# An antibody against a muconolactone isomerase domain protein

The binder covers a largely helical surface of a muconolactone isomerase domain-containing protein from Bacteroidota, where nonpolar side chains lie among lysines and an arginine.

Target sequence: MARLSGKIRCNFAYTIKHKIMENQKNNIPDFTTPTTKILAIGRWTEKGLNPETRLPVMTKEVPATVRLYLTGAIEMWYVKPDLSGVVFIMNVADVDTAHQLLEKLPLGQAGMMEFDYTPLGPITPLRFLLSEEDAA

Starting antibody Fv: VH: QVQLQQSRAELARPGASVKMSCKASGYTDTYGNIQWVKQRPGQALEWIGYINPYFGATKNNQKFKDKATLTADKSSSTAYMQLSSLTSDDSAVYYCAREDDYDSYWGQGTTLTVSS VL: DIVLTQSPAILSVTPGDSVSLSCRASQSIYFFLHWYQQRSHESPRLLITYAPMLASGIPSRFSGNGSGTDFTLNINSVETEDFGMYFCQQDLLDPDTFGGGTKLEIK

Predicted structure:
Amino acid sequence: MARLSGKIRCNFAYTIKHKIMENQKNNIPDFTTPTTKILAIGRWTEKGLNPETRLPVMTKEVPATVRLYLTGAIEMWYVKPDLSGVVFIMNVADVDTAHQLLEKLPLGQAGMMEFDYTPLGPITPLRFLLSEEDAA
Amino acid sequence: QVQLQQSRAELARPGASVKMSCKASGYTDTYGNIQWVKQRPGQALEWIGYINPYFGATKNNQKFKDKATLTADKSSSTAYMQLSSLTSDDSAVYYCAREDDYDSYWGQGTTLTVSS
Amino acid sequence: DIVLTQSPAILSVTPGDSVSLSCRASQSIYFFLHWYQQRSHESPRLLITYAPMLASGIPSRFSGNGSGTDFTLNINSVETEDFGMYFCQQDLLDPDTFGGGTKLEIK
Repeated sequence: MARLSGKIRCNFAYTIKHKIMENQKNNIPDFTTPTTKILAIGRWTEKGLNPETRLPVMTKEVPATVRLYLTGAIEMWYVKPDLSGVVFIMNVADVDTAHQLLEKLPLGQAGMMEFDYTPLGPITPLRFLLSEEDAA
Repeated sequence: QVQLQQSRAELARPGASVKMSCKASGYTDTYGNIQWVKQRPGQALEWIGYINPYFGATKNNQKFKDKATLTADKSSSTAYMQLSSLTSDDSAVYYCAREDDYDSYWGQGTTLTVSS
Repeated sequence: DIVLTQSPAILSVTPGDSVSLSCRASQSIYFFLHWYQQRSHESPRLLITYAPMLASGIPSRFSGNGSGTDFTLNINSVETEDFGMYFCQQDLLDPDTFGGGTKLEIK
């Protein structure tokens, strides 16, 4: 067991790097991660920039988004402080599903918001902190 | 009271095109979508697509991408659907509909008959 | 596309009977399931929305339940105006899809 000292953070990073190099020599580790969430970053379209037309759609957007949240499909959601858009973390496994769900919301149906999607998954390199030698 | 009035029954020949209408009245909220639905006897109802007459946004069921064209006139609160390259499979009743929270409003339907 | 399968296709009953109509989805649609009534020569009429929610102006003898893939429409004490077609619809994912319908007819 490494000493519990102020160097634990440095030893931790060194250990991960060292394990990766060992696996590349004997067996190439699978660093791929399954998609388990989708990050969706929304931005206003030109149609969504007029507050007078946006507001009536927003009154319908909130209840519709709550319904989607209650399915568990939305894990977390935020607005950007500059009000330039919204951010969703979605519990879906592919971009097409995330896109379809968000496009069914009133802002999507009005053509007022577009999203950039980024698939996310578990941090698979953390597996190198798990030793099979300890399990034996 | 919200009402959707659809255009009269159409009789057409194969290969022709028809354009049917759906006029909305009684709304205080003009921002809702107009849905279009096909109903053939003995078959499941089919969603064709929607149009938002105020914002101009449309979405078509991929099955109807080359068959149905959705347009609208914001000033008259009228949605239109044009069906092209008609075949006997296009013979059906076509409905327009709008949903408001816990309500659904449907037009009376437009019957299209395509015969040779 | 999400397939909605309704059963039975035909249900013959006497006024006053209570009945249940089934709708099954080919994949989870959570609670995004709606029920419509269509009497002969009429437009569809919304009965139930978002699985259990009663639509405006619909009598309380109608009720819905279910989530995920299995849904039920219940009619307690069928009245003569209740005869007609009943169909379910999902709007979770495009394209919106409909069940094939259940005909409720007088025995």

Every structure here is computed, and each verdict on binding comes from assessing those models, with nothing measured. H: and L: mark the binder's heavy and light chains, numbered sequentially; unprefixed residues are the target's.

At the start, the heavy chain covers Thr53 to Lys60 and Gln109 to Met112. Light-chain aromatics meet Arg67, Leu70 and Thr71, while CDR-L3 reaches Gln100, Leu101 and Lys104. Each trial modifies the best design so far, the incumbent, and is compared with it.

## The aromatic and charged contacts

Trial 1 puts phenylalanine in place of L:Tyr30 and methionine in place of L:Phe32, and is predicted to weaken binding. Both original CDR-L1 rings touch Thr71, and L:Phe32 also meets Arg67. The variant cannot be placed reliably, so losing the ring beside Arg67 is only a possible cause.

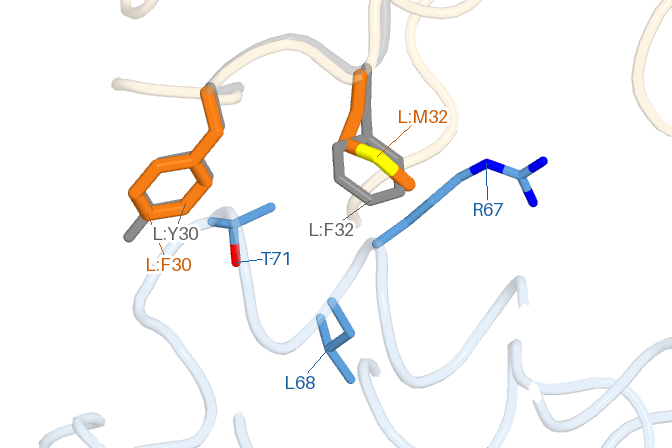
Phenylalanine at L:30 and methionine at L:32 near Arg67, Leu68 and Thr71, with old side chains gray, new ones orange and target residues blue. Here and below, any dashes link polar atoms that lie close in one sampled model; the text follows the consensus of the predictions, so the two can differ.

Trial 2, with tryptophan in place of H:Tyr31 and tyrosine in place of L:Asp94, is predicted to strengthen binding. The tryptophan keeps CDR-H1's contact with Pro56. The tyrosine gives up a salt bridge to Lys104 but lies against both Glu103 and Lys104, and H:Lys59 gains a salt bridge to Glu103. Broader ring surfaces may help, though neither replacement can be credited alone. Both enter the incumbent.

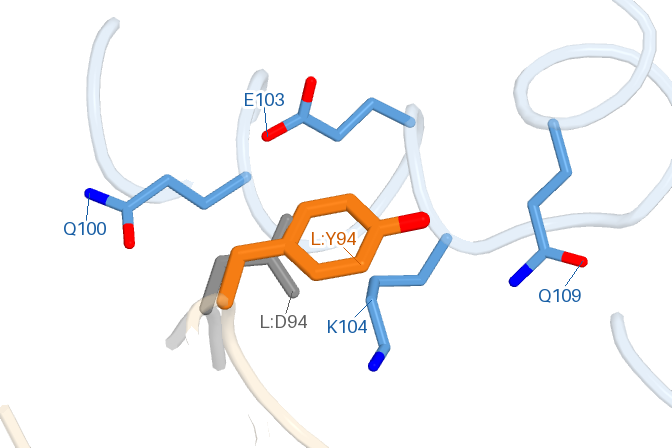
Tyrosine in place of L:Asp94, with Gln100, Glu103, Lys104 and Gln109.

In trial 3, leucine in place of H:Lys59 and arginine in place of L:Tyr50 are predicted to weaken binding greatly. No dependable pose emerges. Leucine cannot keep the salt bridge to Glu103, and arginine puts a positive charge where a ring rested against Arg67. Either could be responsible.

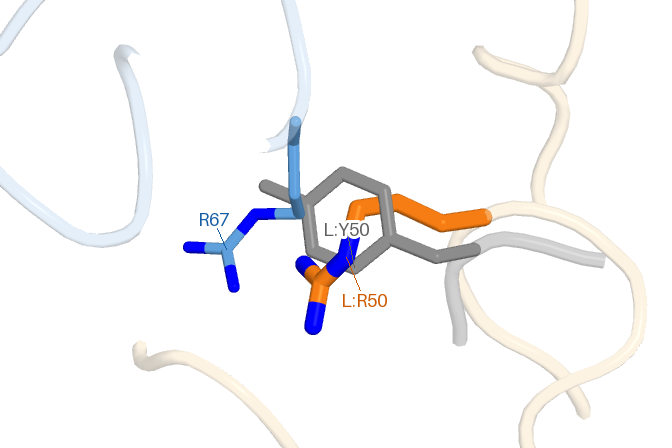
Arginine in place of L:Tyr50, with Arg67.

Trial 4 brings leucine in place of both H:Asp101 and L:Tyr94, and predicted binding weakens sharply. The incumbent's aspartate, in CDR-H3, pairs with Lys60, and its tyrosine covers Glu103 and Lys104. The variant's position is uncertain, but leucine supplies neither a charge nor a flat ring.

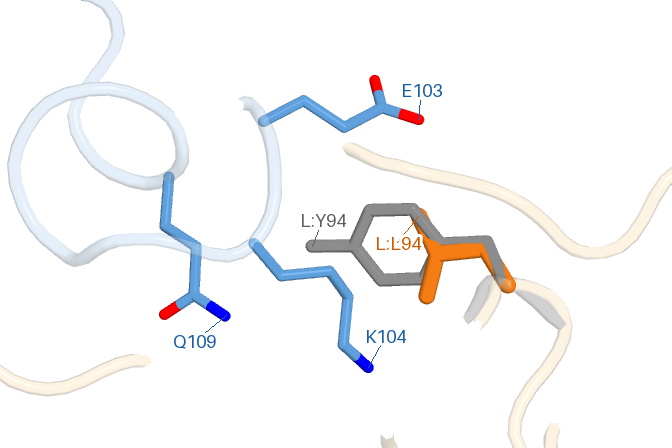
Leucine in place of L:Tyr94, laid onto the earlier design's pose, with Glu103, Lys104 and Gln109.

## CDR-L1 and the loops around it

Trial 5, alanine in place of L:Phe31, is predicted to weaken binding. Phenylalanine spans Arg67, Leu70 and Thr71, whereas alanine holds no lasting contact, presumably because it is too short. L:Phe32 also loses Arg67, and a new hydrogen bond between L:Tyr94 and Gln100, involving backbone, does not compensate.

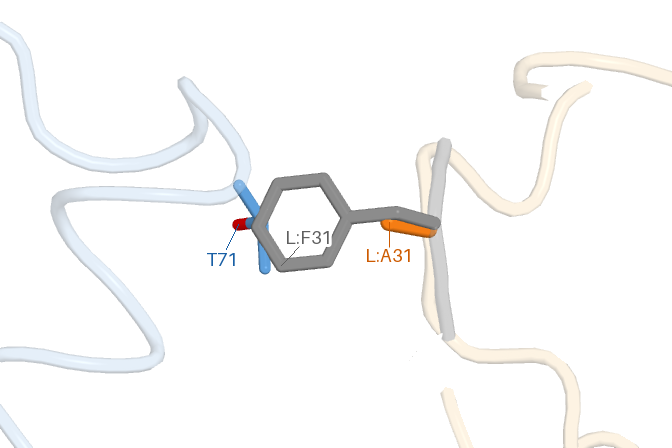
Alanine in place of L:Phe31 near Thr71, with the old binder laid onto the new pose.

Trial 6 has tryptophan in place of L:Phe31 and leaves predicted binding essentially unchanged. The larger ring keeps Leu70 and Thr71 but not Arg67. Another aromatic apparently serves here, with no benefit from extra size, and phenylalanine stays.

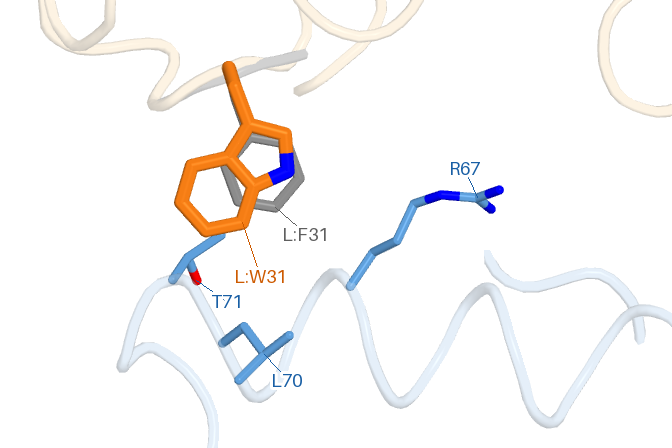
Tryptophan in place of L:Phe31, with Arg67, Leu70 and Thr71.

With phenylalanine in place of H:Trp31 and leucine in place of L:Tyr30, trial 7 is predicted to weaken binding. The phenylalanine keeps Pro56 and adds Val57, and the leucine still touches Thr71. Elsewhere, despite some gains, L:Phe31 loses Leu70, L:Phe32 loses Arg67, and H:Tyr50 loses its hydrogen bond to the Gln109 backbone. The smaller side chains may seat their neighbours less well.

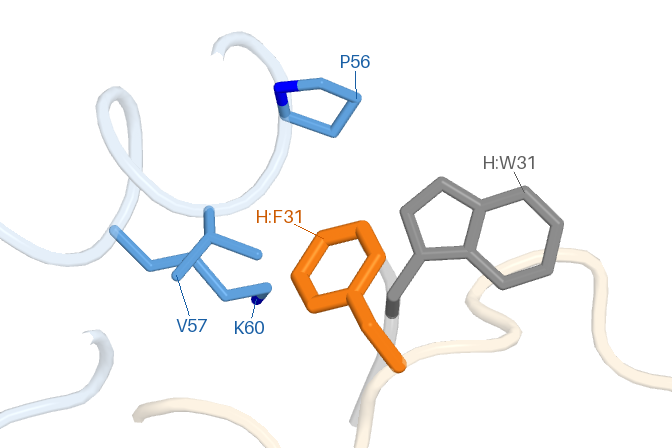
Phenylalanine in place of H:Trp31, with Pro56, Val57 and Lys60.

Lysine in place of L:Phe31, in trial 8, is predicted to weaken binding. The contacts with Arg67, Leu70 and Thr71 disappear, and the L:Tyr94 bond to Gln100 appears again. Lysine is long enough, but a flexible, positive chain probably suits neither nonpolar Leu70 nor positive Arg67.

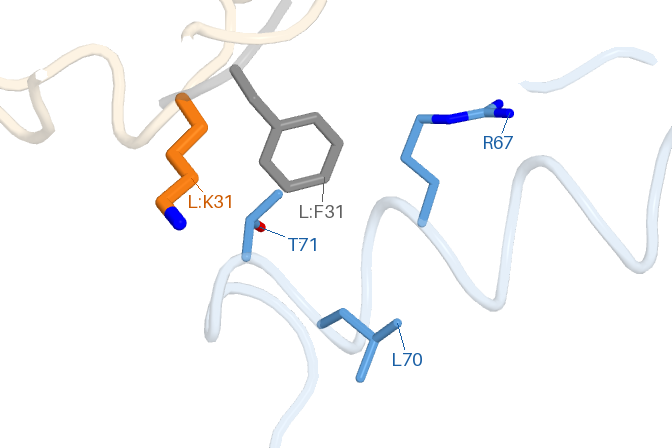
Lysine in place of L:Phe31, with Arg67, Leu70 and Thr71.

Trial 9 combines leucine in place of L:Phe31 with tryptophan in place of L:Asp91, and is predicted to weaken binding severely. The model finds no convincing arrangement. Beyond the lost ring at L:31, a bulky tryptophan might disturb CDR-L3, where L:Asp91 makes a backbone hydrogen bond with Lys104.

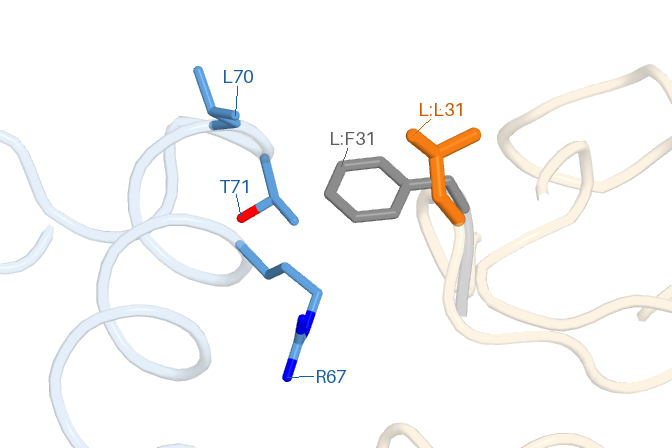
Leucine in place of L:Phe31, laid onto the earlier design's pose, with Arg67, Leu70 and Thr71.

## CDR-L3 and the Glu103–Lys104 patch

Trial 10 sets lysine in place of L:Tyr94, and a large weakening of binding is predicted. The complex has no trustworthy pose. Lysine could in principle pair with Glu103, but losing the ring and adding positive charge near Lys104 and H:Lys59 plausibly outweigh that.

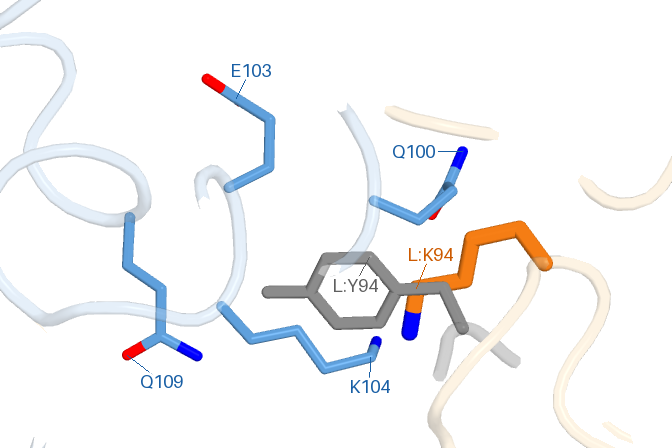
Lysine in place of L:Tyr94, with Gln100, Glu103, Lys104 and Gln109.

In trial 11, leucine in place of L:Tyr30 and serine in place of L:Leu92 are predicted to weaken binding. Contact with Thr71 persists, but serine only grazes Leu101 and Lys104, where leucine sat against Leu101. L:Leu93 loses Leu101 too, suggesting that this patch needs nonpolar bulk. H:Trp31 and L:Phe32 find new partners, yet the latter's Arg67 contact and the H:Tyr50 bond to Gln109 go, as in the previous trial with leucine at L:30.

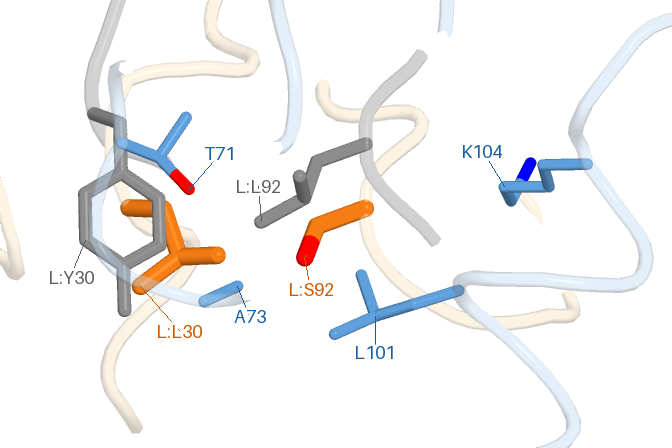
Leucine at L:30 and serine at L:92, with Thr71, Ala73, Leu101 and Lys104.

Predicted binding weakens in trial 12, with leucine in place of H:Thr30 and asparagine in place of L:Tyr94. Neither residue at H:30 consistently reaches the target. Asparagine forms a hydrogen bond to Lys104, but the ring's contacts are gone, as is the H:Tyr50 bond to Gln109. A small polar group seems a poor substitute for the ring.

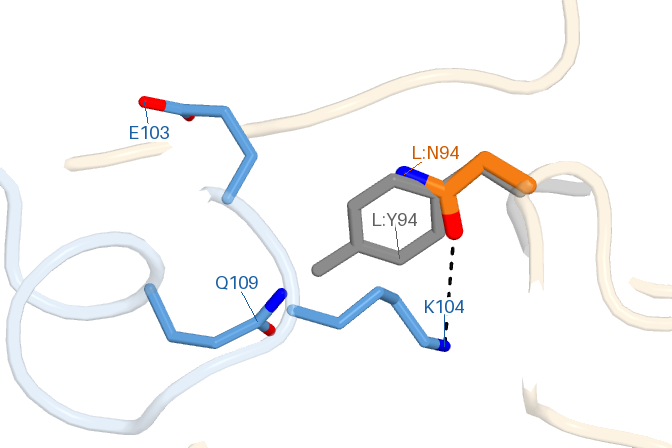
Asparagine in place of L:Tyr94, with Glu103, Lys104 and Gln109.

## CDR-H2 and the Leu101 patch

Trial 13 places arginine in place of H:Ala57 and phenylalanine in place of L:Tyr30, and is predicted to strengthen binding. Alanine touches only Ala110. Arginine adds Gly111, a hydrogen bond to the Gly108 backbone and a salt bridge to Glu103, though H:Phe55 loses Val57. L:Phe30 retains Thr71. Arginine's reach is the likelier explanation, but it is not tested alone. Both replacements are carried forward.

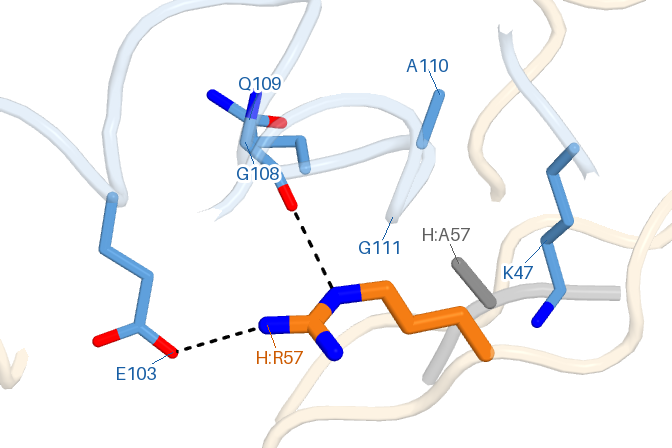
Arginine in place of H:Ala57, with Lys47, Glu103, Gly108, Gln109, Ala110 and Gly111.

Trial 14, phenylalanine in place of L:Leu92, is predicted to strengthen binding and is kept. Both side chains meet Leu101, and H:Arg57 loses its salt bridge, so the contacts do not explain the gain. The ring may simply cover Leu101 more fully.

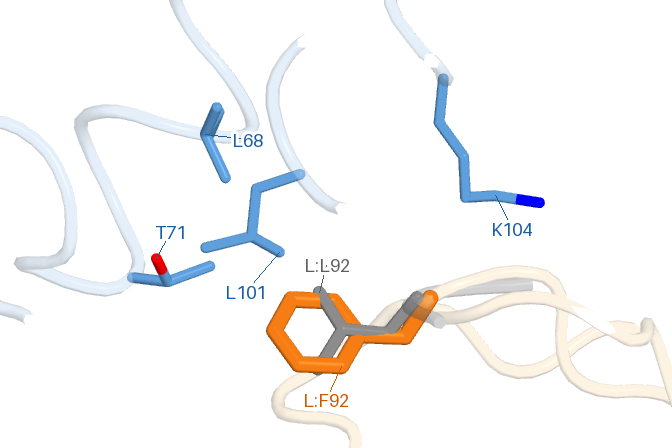
Phenylalanine in place of L:Leu92, with Leu68, Thr71, Leu101 and Lys104.

## The whole interface

The best design overall comes from trial 14 and carries H:Trp31, H:Arg57, L:Phe30, L:Phe92 and L:Tyr94. It is predicted to bind far more strongly than the start, with moderate confidence in the modelled interface.

Final design: VH: QVQLQQSRAELARPGASVKMSCKASGYTDTWGNIQWVKQRPGQALEWIGYINPYFGRTKNNQKFKDKATLTADKSSSTAYMQLSSLTSDDSAVYYCAREDDYDSYWGQGTTLTVSS VL: DIVLTQSPAILSVTPGDSVSLSCRASQSIFFFLHWYQQRSHESPRLLITYAPMLASGIPSRFSGNGSGTDFTLNINSVETEDFGMYFCQQDFLYPDTFGGGTKLEIK

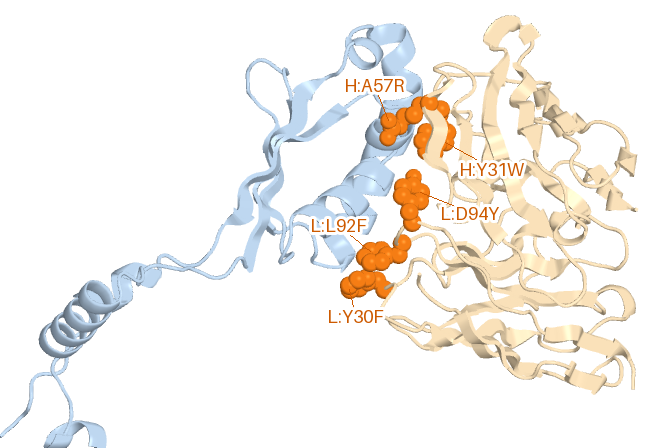
The final complex, target pale blue and binder pale orange, with side chains that differ from the start as orange spheres.

The predictions favor aromatic cover over much of this surface: a ring at L:31 for Leu70 and Thr71, phenylalanine at L:92 for Leu101, and tyrosine at L:94 across Glu103 and Lys104. With less direct evidence, they favor rings at L:30, L:32 and L:50 around Arg67 and Thr71, and tryptophan at H:31 among Val57, Lys60, Pro106 and Gln109.

Polar partners complete the final model. H:Arg57 and H:Tyr50 bond to the backbone around Gln109, H:Lys59 pairs with Glu103, and H:Asp100, H:Asp101 and L:Asp96 answer Lys60, Arg67 and Lys104 respectively.

The replacements to avoid, by these predictions, are alanine or lysine at L:31 and lysine at L:94. Serine at L:92, bulk at L:91, arginine at L:50 and leucine in place of an interface ring or salt bridge are also suspect, though tested only in pairs.